Ranking nanobody variants against the Sphingomonas protease inhibitor Inh

The target is the protease inhibitor Inh from Sphingomonas: MKHGFALAIALVVASPALAEDWDFMLTNGSGKPIKTIELAPAGTTDFKPQTIDPETRRDPVIKAGAKTTIRFDKAASQCRFDLKATFEDGTTQIWTGANVCDNSYITIKLANGKATISAN

The starting binder is a nanobody of 119 residues: QVQLQESGGGLVQAGGSLRLSCAASGSTFSIKNMGWYRQAPGKEREFVAAVTRYGDSSYRDSVKGRFTISRDNAKNTVYLQMNSLKPEDTAVYYCAATSKARPLRFDYWGQGTQVTVSS

A model of the two together, with the target as the first chain:
Amino acid sequence: MKHGFALAIALVVASPALAEDWDFMLTNGSGKPIKTIELAPAGTTDFKPQTIDPETRRDPVIKAGAKTTIRFDKAASQCRFDLKATFEDGTTQIWTGANVCDNSYITIKLANGKATISAN
Amino acid sequence: QVQLQESGGGLVQAGGSLRLSCAASGSTFSIKNMGWYRQAPGKEREFVAAVTRYGDSSYRDSVKGRFTISRDNAKNTVYLQMNSLKPEDTAVYYCAATSKARPLRFDYWGQGTQVTVSS
């Protein structure tokens, strides 16, 4: 006698955490004009382009030393992001591990080929 | 909850100065950013200035060089020094605060204080 117990595995579709409308102030400390900014959850390759906030900037290019507000949607639990810049010359740079939940101001720096973040 | 109370508004001649204050009370230890918004009659509320607890600040372009935001963390108070006032600066000024690290989005709002700049 073998009773086949059909285990009905209910696929628990974890509801995605609600996205939050989020922002931070970016300072371009790279020394190069930035054409686009993309963000990904830290350690992923899911880079998405970001809207420059028109309240603080009309010019789509972020000149060296300039500040702009980066506005994006994030999951409420996601605080660390990787930031990818595409420069006007078409080259790219990634900065890793920006904590946008604890810091309102993110400065990306590039000196002697070394990418670093200063955050407040 | 956080409560915000503005003071220091009033009537001033063009070219004059005012200093606004906003004191926060309640659950204030978690406040990260404070700021000022304004609303003129018939217009949308607009950003004026914001400051972090570390003193990093941002300003609307039309007020840069004339307005200075500052903050006393021990008193949970933010100030807006407004110099070289123009009739265009006439508005109700609102204090704002957030416990989130977002420079331009705020969860708590004061009742507002009237600033009137006569020509």

The site on the target comprises strand residues D21 to M25, K67, T69, S104, Y105 and N120, together with loop residues R58 and V100 to N103. Numbering runs sequentially along each chain, without an antibody scheme. All structures and binding outcomes here are computed, and none is measured in the laboratory. Each round edits the baseline, meaning the best design so far, and is judged against it.

Round 1 makes the edit A101→K in the binder's CDR3. The starting design has no reliable placement on the target, so A101 has no assignable contacts. Predicted binding is reduced. The variant cannot be placed reliably either, which leaves no structural explanation, and the starting design remains the baseline.

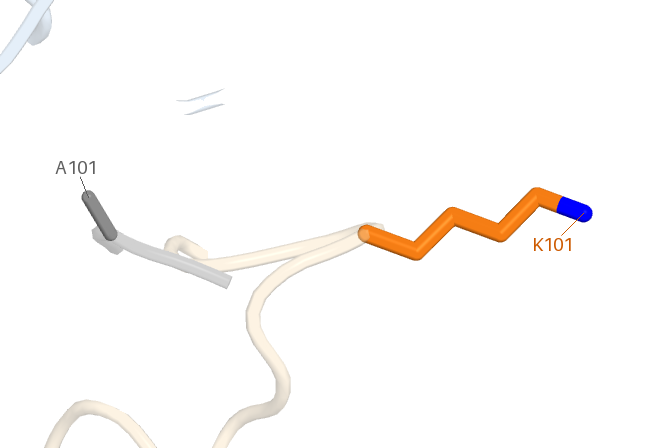
A101→K is shown with the old binder laid onto the new pose, the old side chain gray and the new one orange; target residues, blue in the close-ups, are here too distant to draw. The close-ups each come from a single predicted structure, whose polar contacts are dashed; only those that persist from model to model count as bonds in the text.

Round 2 tries D56→F in CDR2, again with no known contacts for the old residue. The edit is predicted to strengthen binding greatly and enters the baseline. The binder now has a defined position, with F56 lying against target Y105 and N120. An aromatic ring can cover a tyrosine and an amide without the cost of stripping water from a carboxylate, which probably explains the gain.

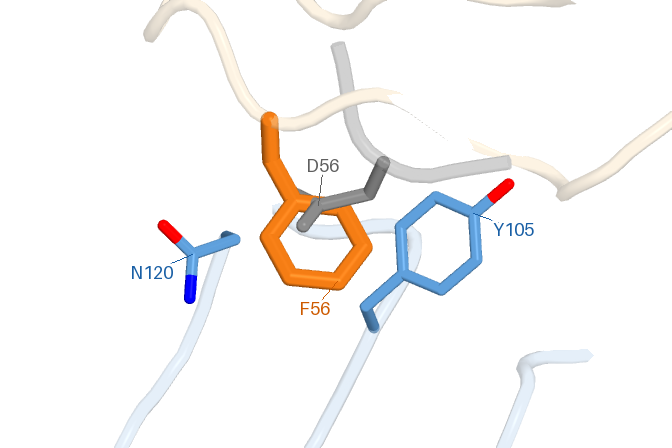
D56→F is shown with target Y105 and N120.

Round 3 makes R105→Y in CDR3. Binder R105 rests against target D23 and forms a salt bridge with it, but also lies near the positive target R71. Computed binding goes up, and the edit is kept. The new tyrosine makes no persistent target contact, while binder T52 gains one with target N120. Relief of charge repulsion may be worth more here than the lost salt bridge.

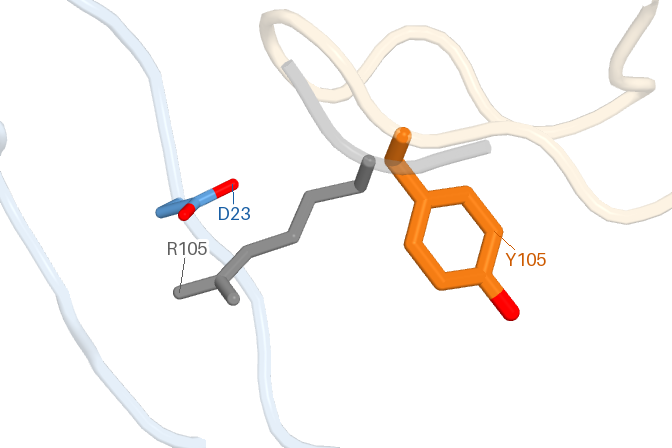
R105→Y is shown with target D23.

Round 4 tests P103→E in CDR3, where the proline nestles among target D23, F24, M25, S104 and Y105. The variant is a far poorer predicted binder and is set aside. It has no dependable bound position. A likely reason is that glutamate brings a negative charge into a partly nonpolar patch, next to the already negative target D23.

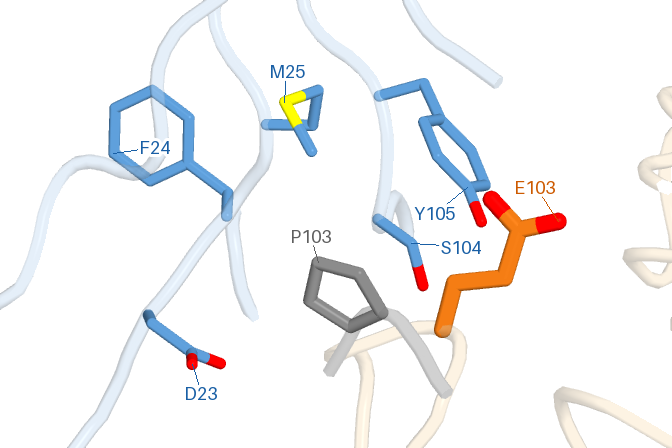
P103→E is shown with the variant laid onto the earlier design's pose, beside target D23, F24, M25, S104 and Y105.

Round 5 combines T52→N + P103→V. In CDR2, T52 touches target Y105 and N120, while binder P103 occupies the patch just described. Predicted binding is improved, and both edits are carried forward. N52 hydrogen-bonds to target S104 and lies against target Y105. V103 retains the packing on target F24, M25, S104 and Y105 and adds a backbone hydrogen bond to target D23.

Nearby, binder L104 also gains a backbone hydrogen bond to target D23, and binder S58 gains hydrogen bonds to target Y105. Salt bridges from binder K32 and R53 to target D102, and from binder K100 to target E20, disappear. Replacing proline frees a backbone NH and may let the loop settle along the target strand, but the credit cannot be divided between the two edits.

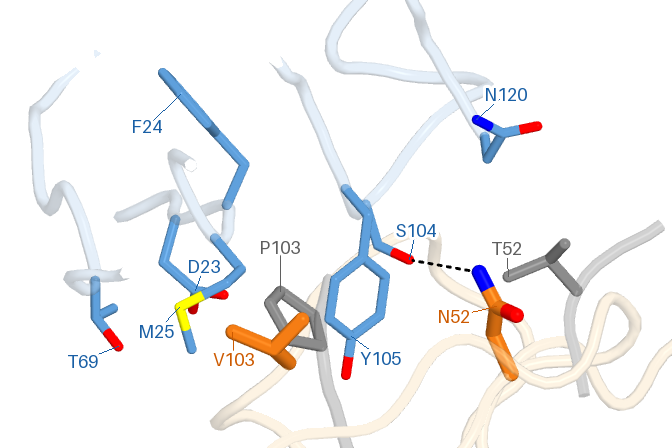
T52→N + P103→V is shown with target D23, F24, M25, T69, S104, Y105 and N120.

Round 6 makes N52→H, replacing the asparagine that bonds to target S104 and touches target Y105. Computed binding goes down sharply, so N52 stays. Histidine still meets the tyrosine but makes no bond to S104. Binder S58 also loses its hydrogen bonds to target Y105, and binder K100 leaves target W22. The bulkier ring probably disturbs a closely fitted polar network.

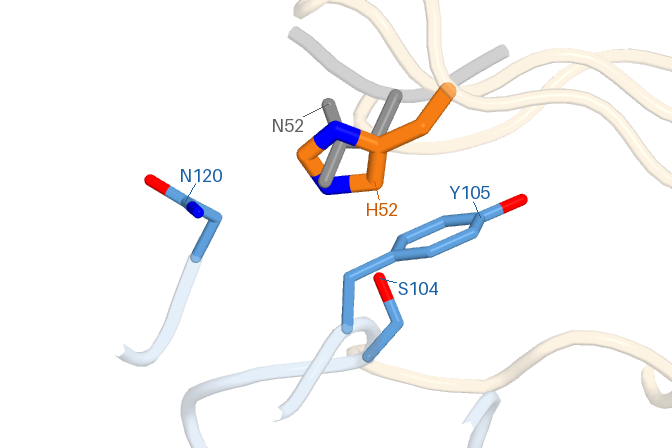
N52→H is shown with target S104, Y105 and N120.

Round 7 pairs S57→L + K100→F. In CDR2, S57 has a backbone hydrogen bond to target K67, and in CDR3, K100 lies on target W22. By the model, the variant is less likely to bind, and neither edit is kept. F100 preserves the tryptophan contact, but L57 only grazes target K67 and Y105, and binder S58 loses its backbone bond to that tyrosine. The lost bonds suggest a loosened CDR2, although neither edit is tested alone.

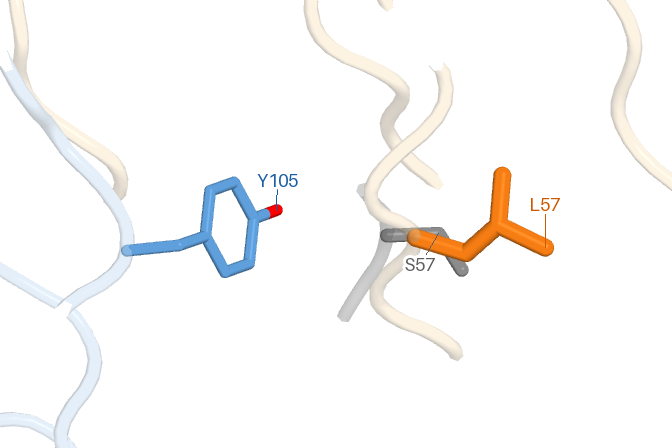
S57→L is shown with target Y105.

Round 8 tries V103→T. The valine bonds through its backbone to target D23 and fits against target F24, M25, S104 and Y105. This edit is predicted to weaken binding greatly and is dropped. The binder adopts a different pose, in which T103 merely brushes target E55 and R71. Threonine has nearly the shape of valine, with a hydroxyl in place of a methyl, so the patch appears to need nonpolar character as well as fit.

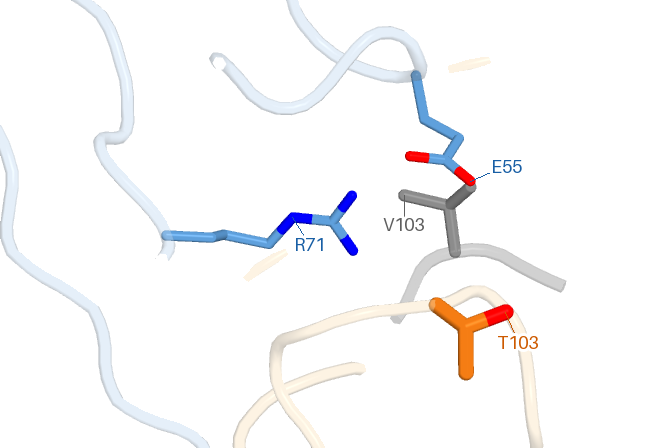
V103→T is shown with the old binder laid onto the new pose, beside target E55 and R71.

Round 9 makes R102→H in CDR3. The arginine forms salt bridges with target D21 and D23, hydrogen-bonds to the D21 backbone, and lies along target W22 and D23. Predicted binding is much reduced, and the baseline stands. H102 retains the packing and hydrogen-bonds to target D23, while binder Y105 picks up contacts with target D23 and R71. These apparently cannot replace the salt bridges, for which a short, mostly neutral histidine is poorly suited.

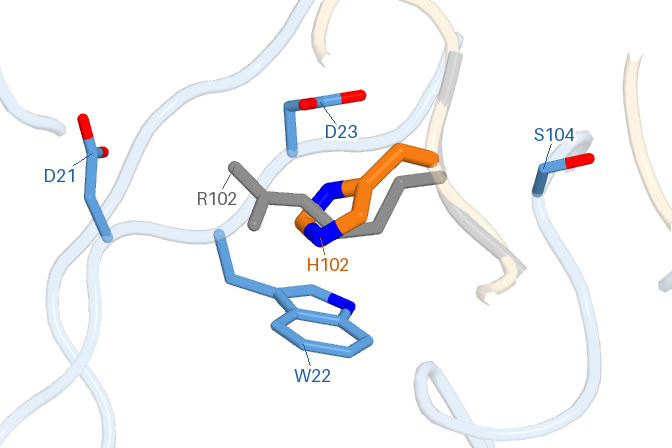
R102→H is shown with target D21, W22, D23 and S104.

Round 10 combines S58→T + A101→G. In CDR2, S58 touches and hydrogen-bonds to target Y105, while binder A101 sits against target D102, N103 and S104. The result is a poorer predicted binder, which is not kept. T58 preserves the hydrogen bonds and adds contact with target M25. G101 trades the alanine's packing for a backbone-to-backbone bond with target C101, and binder L104 loses its bond to target D23 and its contact with target T69. A looser CDR3 is a plausible cause, though this round cannot separate the edits.

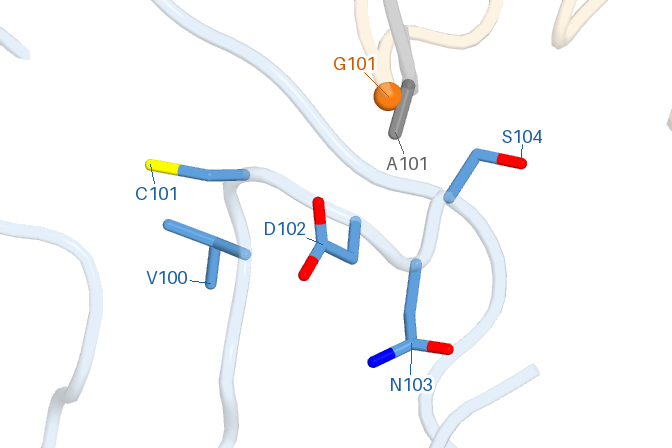
A101→G is shown with target V100, C101, D102, N103 and S104.

Round 11 tests R102→T, replacing the arginine that bridges target D21 and D23 beside W22. Computed binding goes down, so arginine remains. T102 still touches target W22 and D23 but forms no salt bridge, and binder V103 loses contact with target F24. Binder K32 gains a salt bridge to target D102, and binder Y105 reaches target D21 and W22, but these seem to be insufficient substitutes for the arginine's charge pairing.

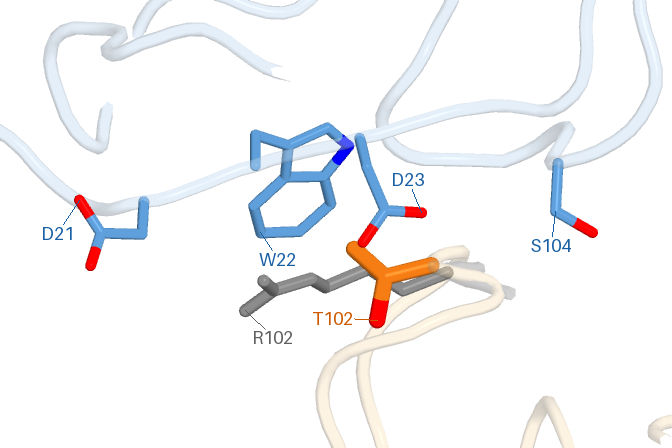
R102→T is shown with target D21, W22, D23 and S104.

Round 12 makes Y105→K in the binder, whose tyrosine has only a glancing contact with target D23. The edit is predicted to weaken binding and is discarded. K105 hardly reaches target D21 and D23, and binder R102 loses its salt bridges to them, although binder K100 regains one with target E20. A neighboring positive charge may interfere with R102. Both lysine and arginine rank below tyrosine here, which suggests that the position is better left neutral.

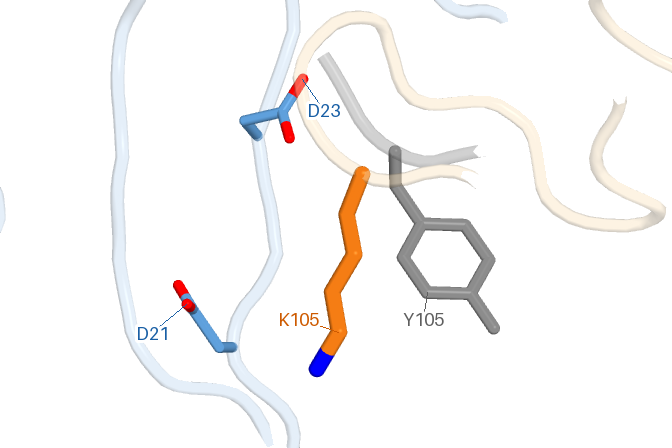
Binder Y105→K is shown with target D21 and D23.

Round 13 tries K32→R in CDR1, where the lysine just skims target C101. Predicted binding is essentially unchanged, and the baseline keeps K32. R32 forms a salt bridge with target D102 and a hydrogen bond to its backbone, while binder N52 loses its bond to target S104. The gain and the loss may roughly cancel.

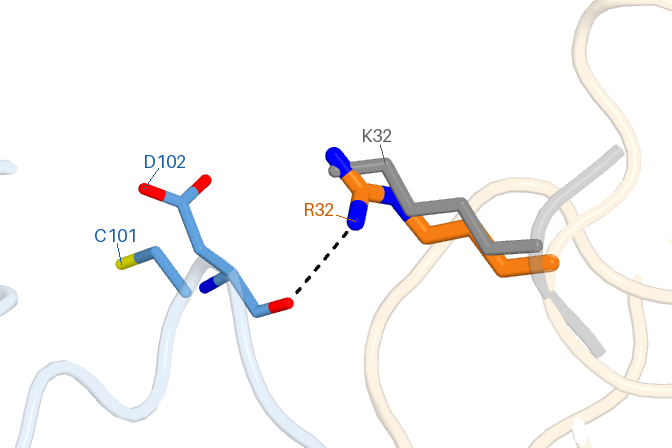
K32→R is shown with target C101 and D102.

Round 14 makes S57→T at the serine whose backbone bonds to target K67. The variant is about as likely to bind, by the model, and S57 is retained. Threonine makes the same bond. Since this is a backbone contact, either small polar side chain can probably support it, whereas it is absent in the leucine-containing variant of round 7.

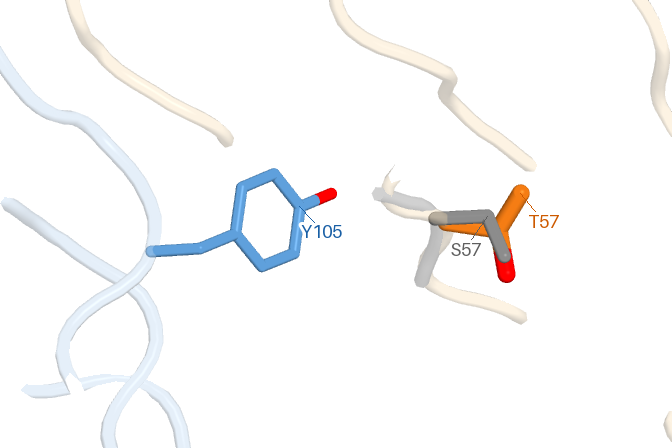
S57→T is shown with target Y105.

Round 15 pairs F56→Y + R102→T. Binder F56 covers target Y105 and N120, and binder R102 pairs with target D21 and D23. Predicted binding is reduced, and neither edit is adopted. Y56 preserves the ring contacts and adds a hydrogen bond to target N120. T102 again lacks the salt bridges, while binder K32 engages target C101 and D102 and binder K100 pairs with target E20. The outcome resembles that of R102→T alone, so losing arginine is probably the main cost, and the added hydroxyl at 56 does not repay it.

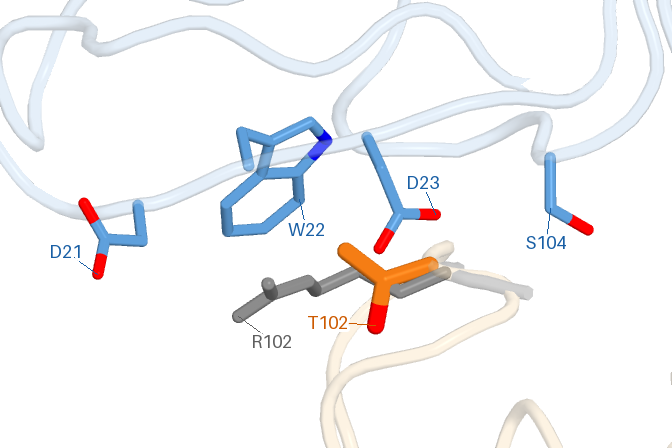
R102→T is shown with target D21, W22, D23 and S104.

Round 16 makes A101→G by itself, removing the methyl group that sits against target D102, N103 and S104. Computed binding goes down steeply, and alanine stays. Glycine again bonds to the backbone of target C101, and binder K32 gains contact with target D102. The methyl probably both fills a small space and restrains the loop. The milder loss in round 10 hints that S58→T partly compensates for glycine, but does not show that it would help alongside alanine.

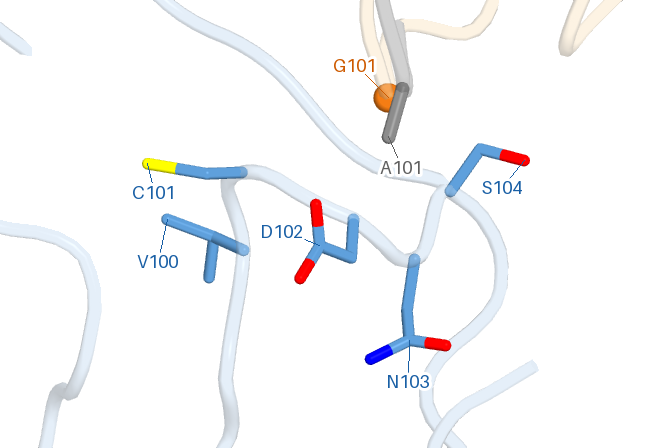
A101→G is shown with target V100, C101, D102, N103 and S104.

Round 17 combines A101→K + V103→P. The alanine meets target D102 to S104, and the valine meets target D23 to M25, S104 and Y105. By the model, this variant is far less likely to bind, and it is set aside. No trustworthy complex emerges, so its contacts cannot be read. Proline is compatible with a defined pose in earlier baselines, which casts suspicion on crowding by the long lysine, though losing the backbone NH at 103 may contribute.

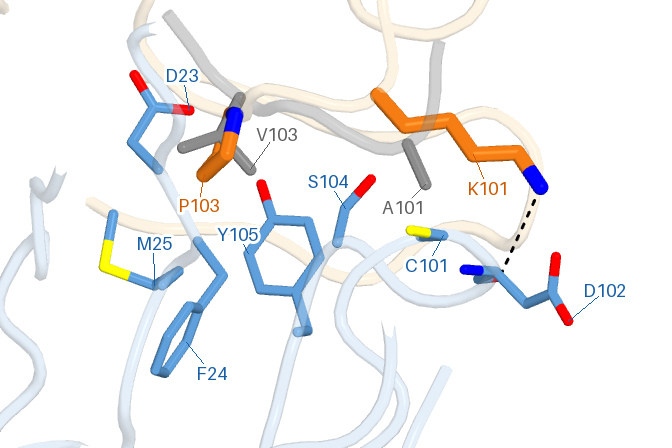
A101→K + V103→P is shown with target D23, F24, M25, C101, D102, S104 and Y105.

Round 18 tests R102→K at the arginine that lies along target W22 and pairs with target D21 and D23. The variant is a poorer predicted binder, and the baseline holds. Lysine retains the packing and the hydrogen bond to the D21 backbone, but not the salt bridges. Positive charge alone thus seems insufficient, probably because it takes arginine's broad guanidinium group to engage both carboxylates. The contacts do not explain why histidine fares worse than either lysine or threonine.

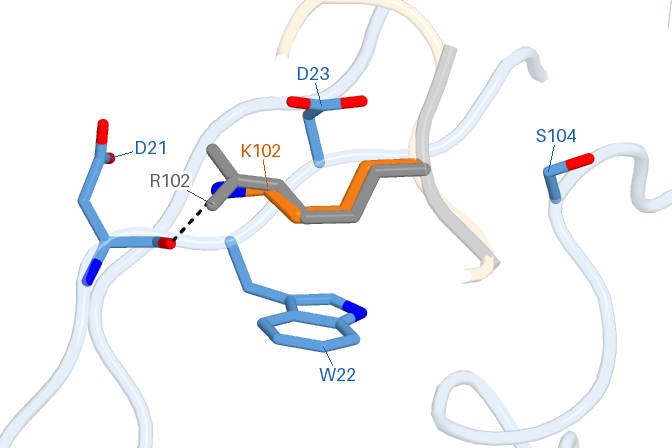
R102→K is shown with target D21, W22, D23 and S104.

Round 19 makes A101→K + V103→I, replacing the alanine beside target D102 to S104 and the valine against target F24, M25, S104 and Y105. The pair is predicted to weaken binding greatly and is not kept. The binder can no longer be placed with confidence. Every variant with K101 ranks below its baseline, consistent with too little room for lysine, so this round says little about isoleucine on its own.

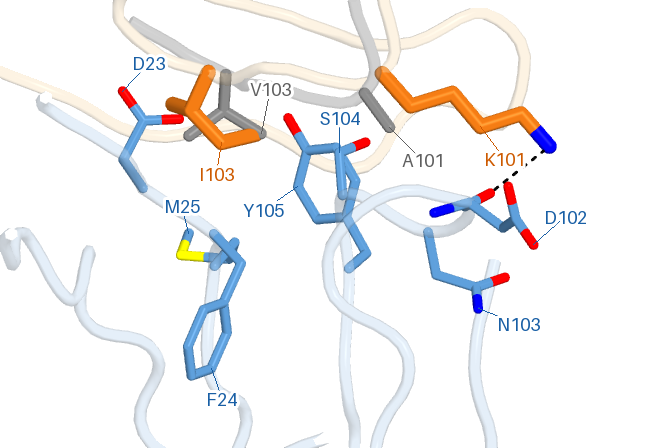
A101→K + V103→I is shown with target D23, F24, M25, D102, N103, S104 and Y105.

The best design of the series is the baseline from round 5, carrying T52→N + D56→F + P103→V + R105→Y. It is a far better predicted binder than the start and has a confidently modelled interface. Its sequence is: QVQLQESGGGLVQAGGSLRLSCAASGSTFSIKNMGWYRQAPGKEREFVAAVNRYGFSSYRDSVKGRFTISRDNAKNTVYLQMNSLKPEDTAVYYCAATSKARVLYFDYWGQGTQVTVSS

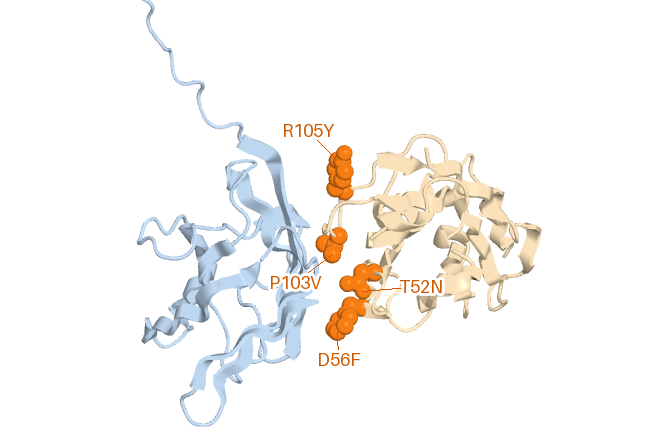
The whole final complex is shown with the target pale blue, the binder pale orange, and the side chains that differ from the start as orange spheres.

The predictions favor a binder that holds this target with CDR3 and CDR2 together. In CDR3, they favor a small alanine at 101 against target D102 to S104, arginine at 102 to pair with target D21 and D23, and nonpolar valine at 103 against target F24, M25 and Y105. The backbones of binder V103 and L104 bond to target D23. In CDR2, they favor an aromatic ring at 56 over target Y105 and N120, a compact asparagine at 52 to bond with target S104, and small polar residues at 57 and 58 that preserve the bonds to target K67 and Y105. Binder Y54, D61 and K100 complete the interface at target N120, R58 and W22 respectively, though their individual contributions are untested.

On the binder, the predictions disfavor polar or charged side chains at 103, glycine or lysine at 101, histidine at 52, aspartate at 56, a positive charge at 105, and every tested replacement for R102. Extra salt bridges around the rim bring no clear computed benefit, and the better-ranked designs are those that keep the central packing and hydrogen bonds intact.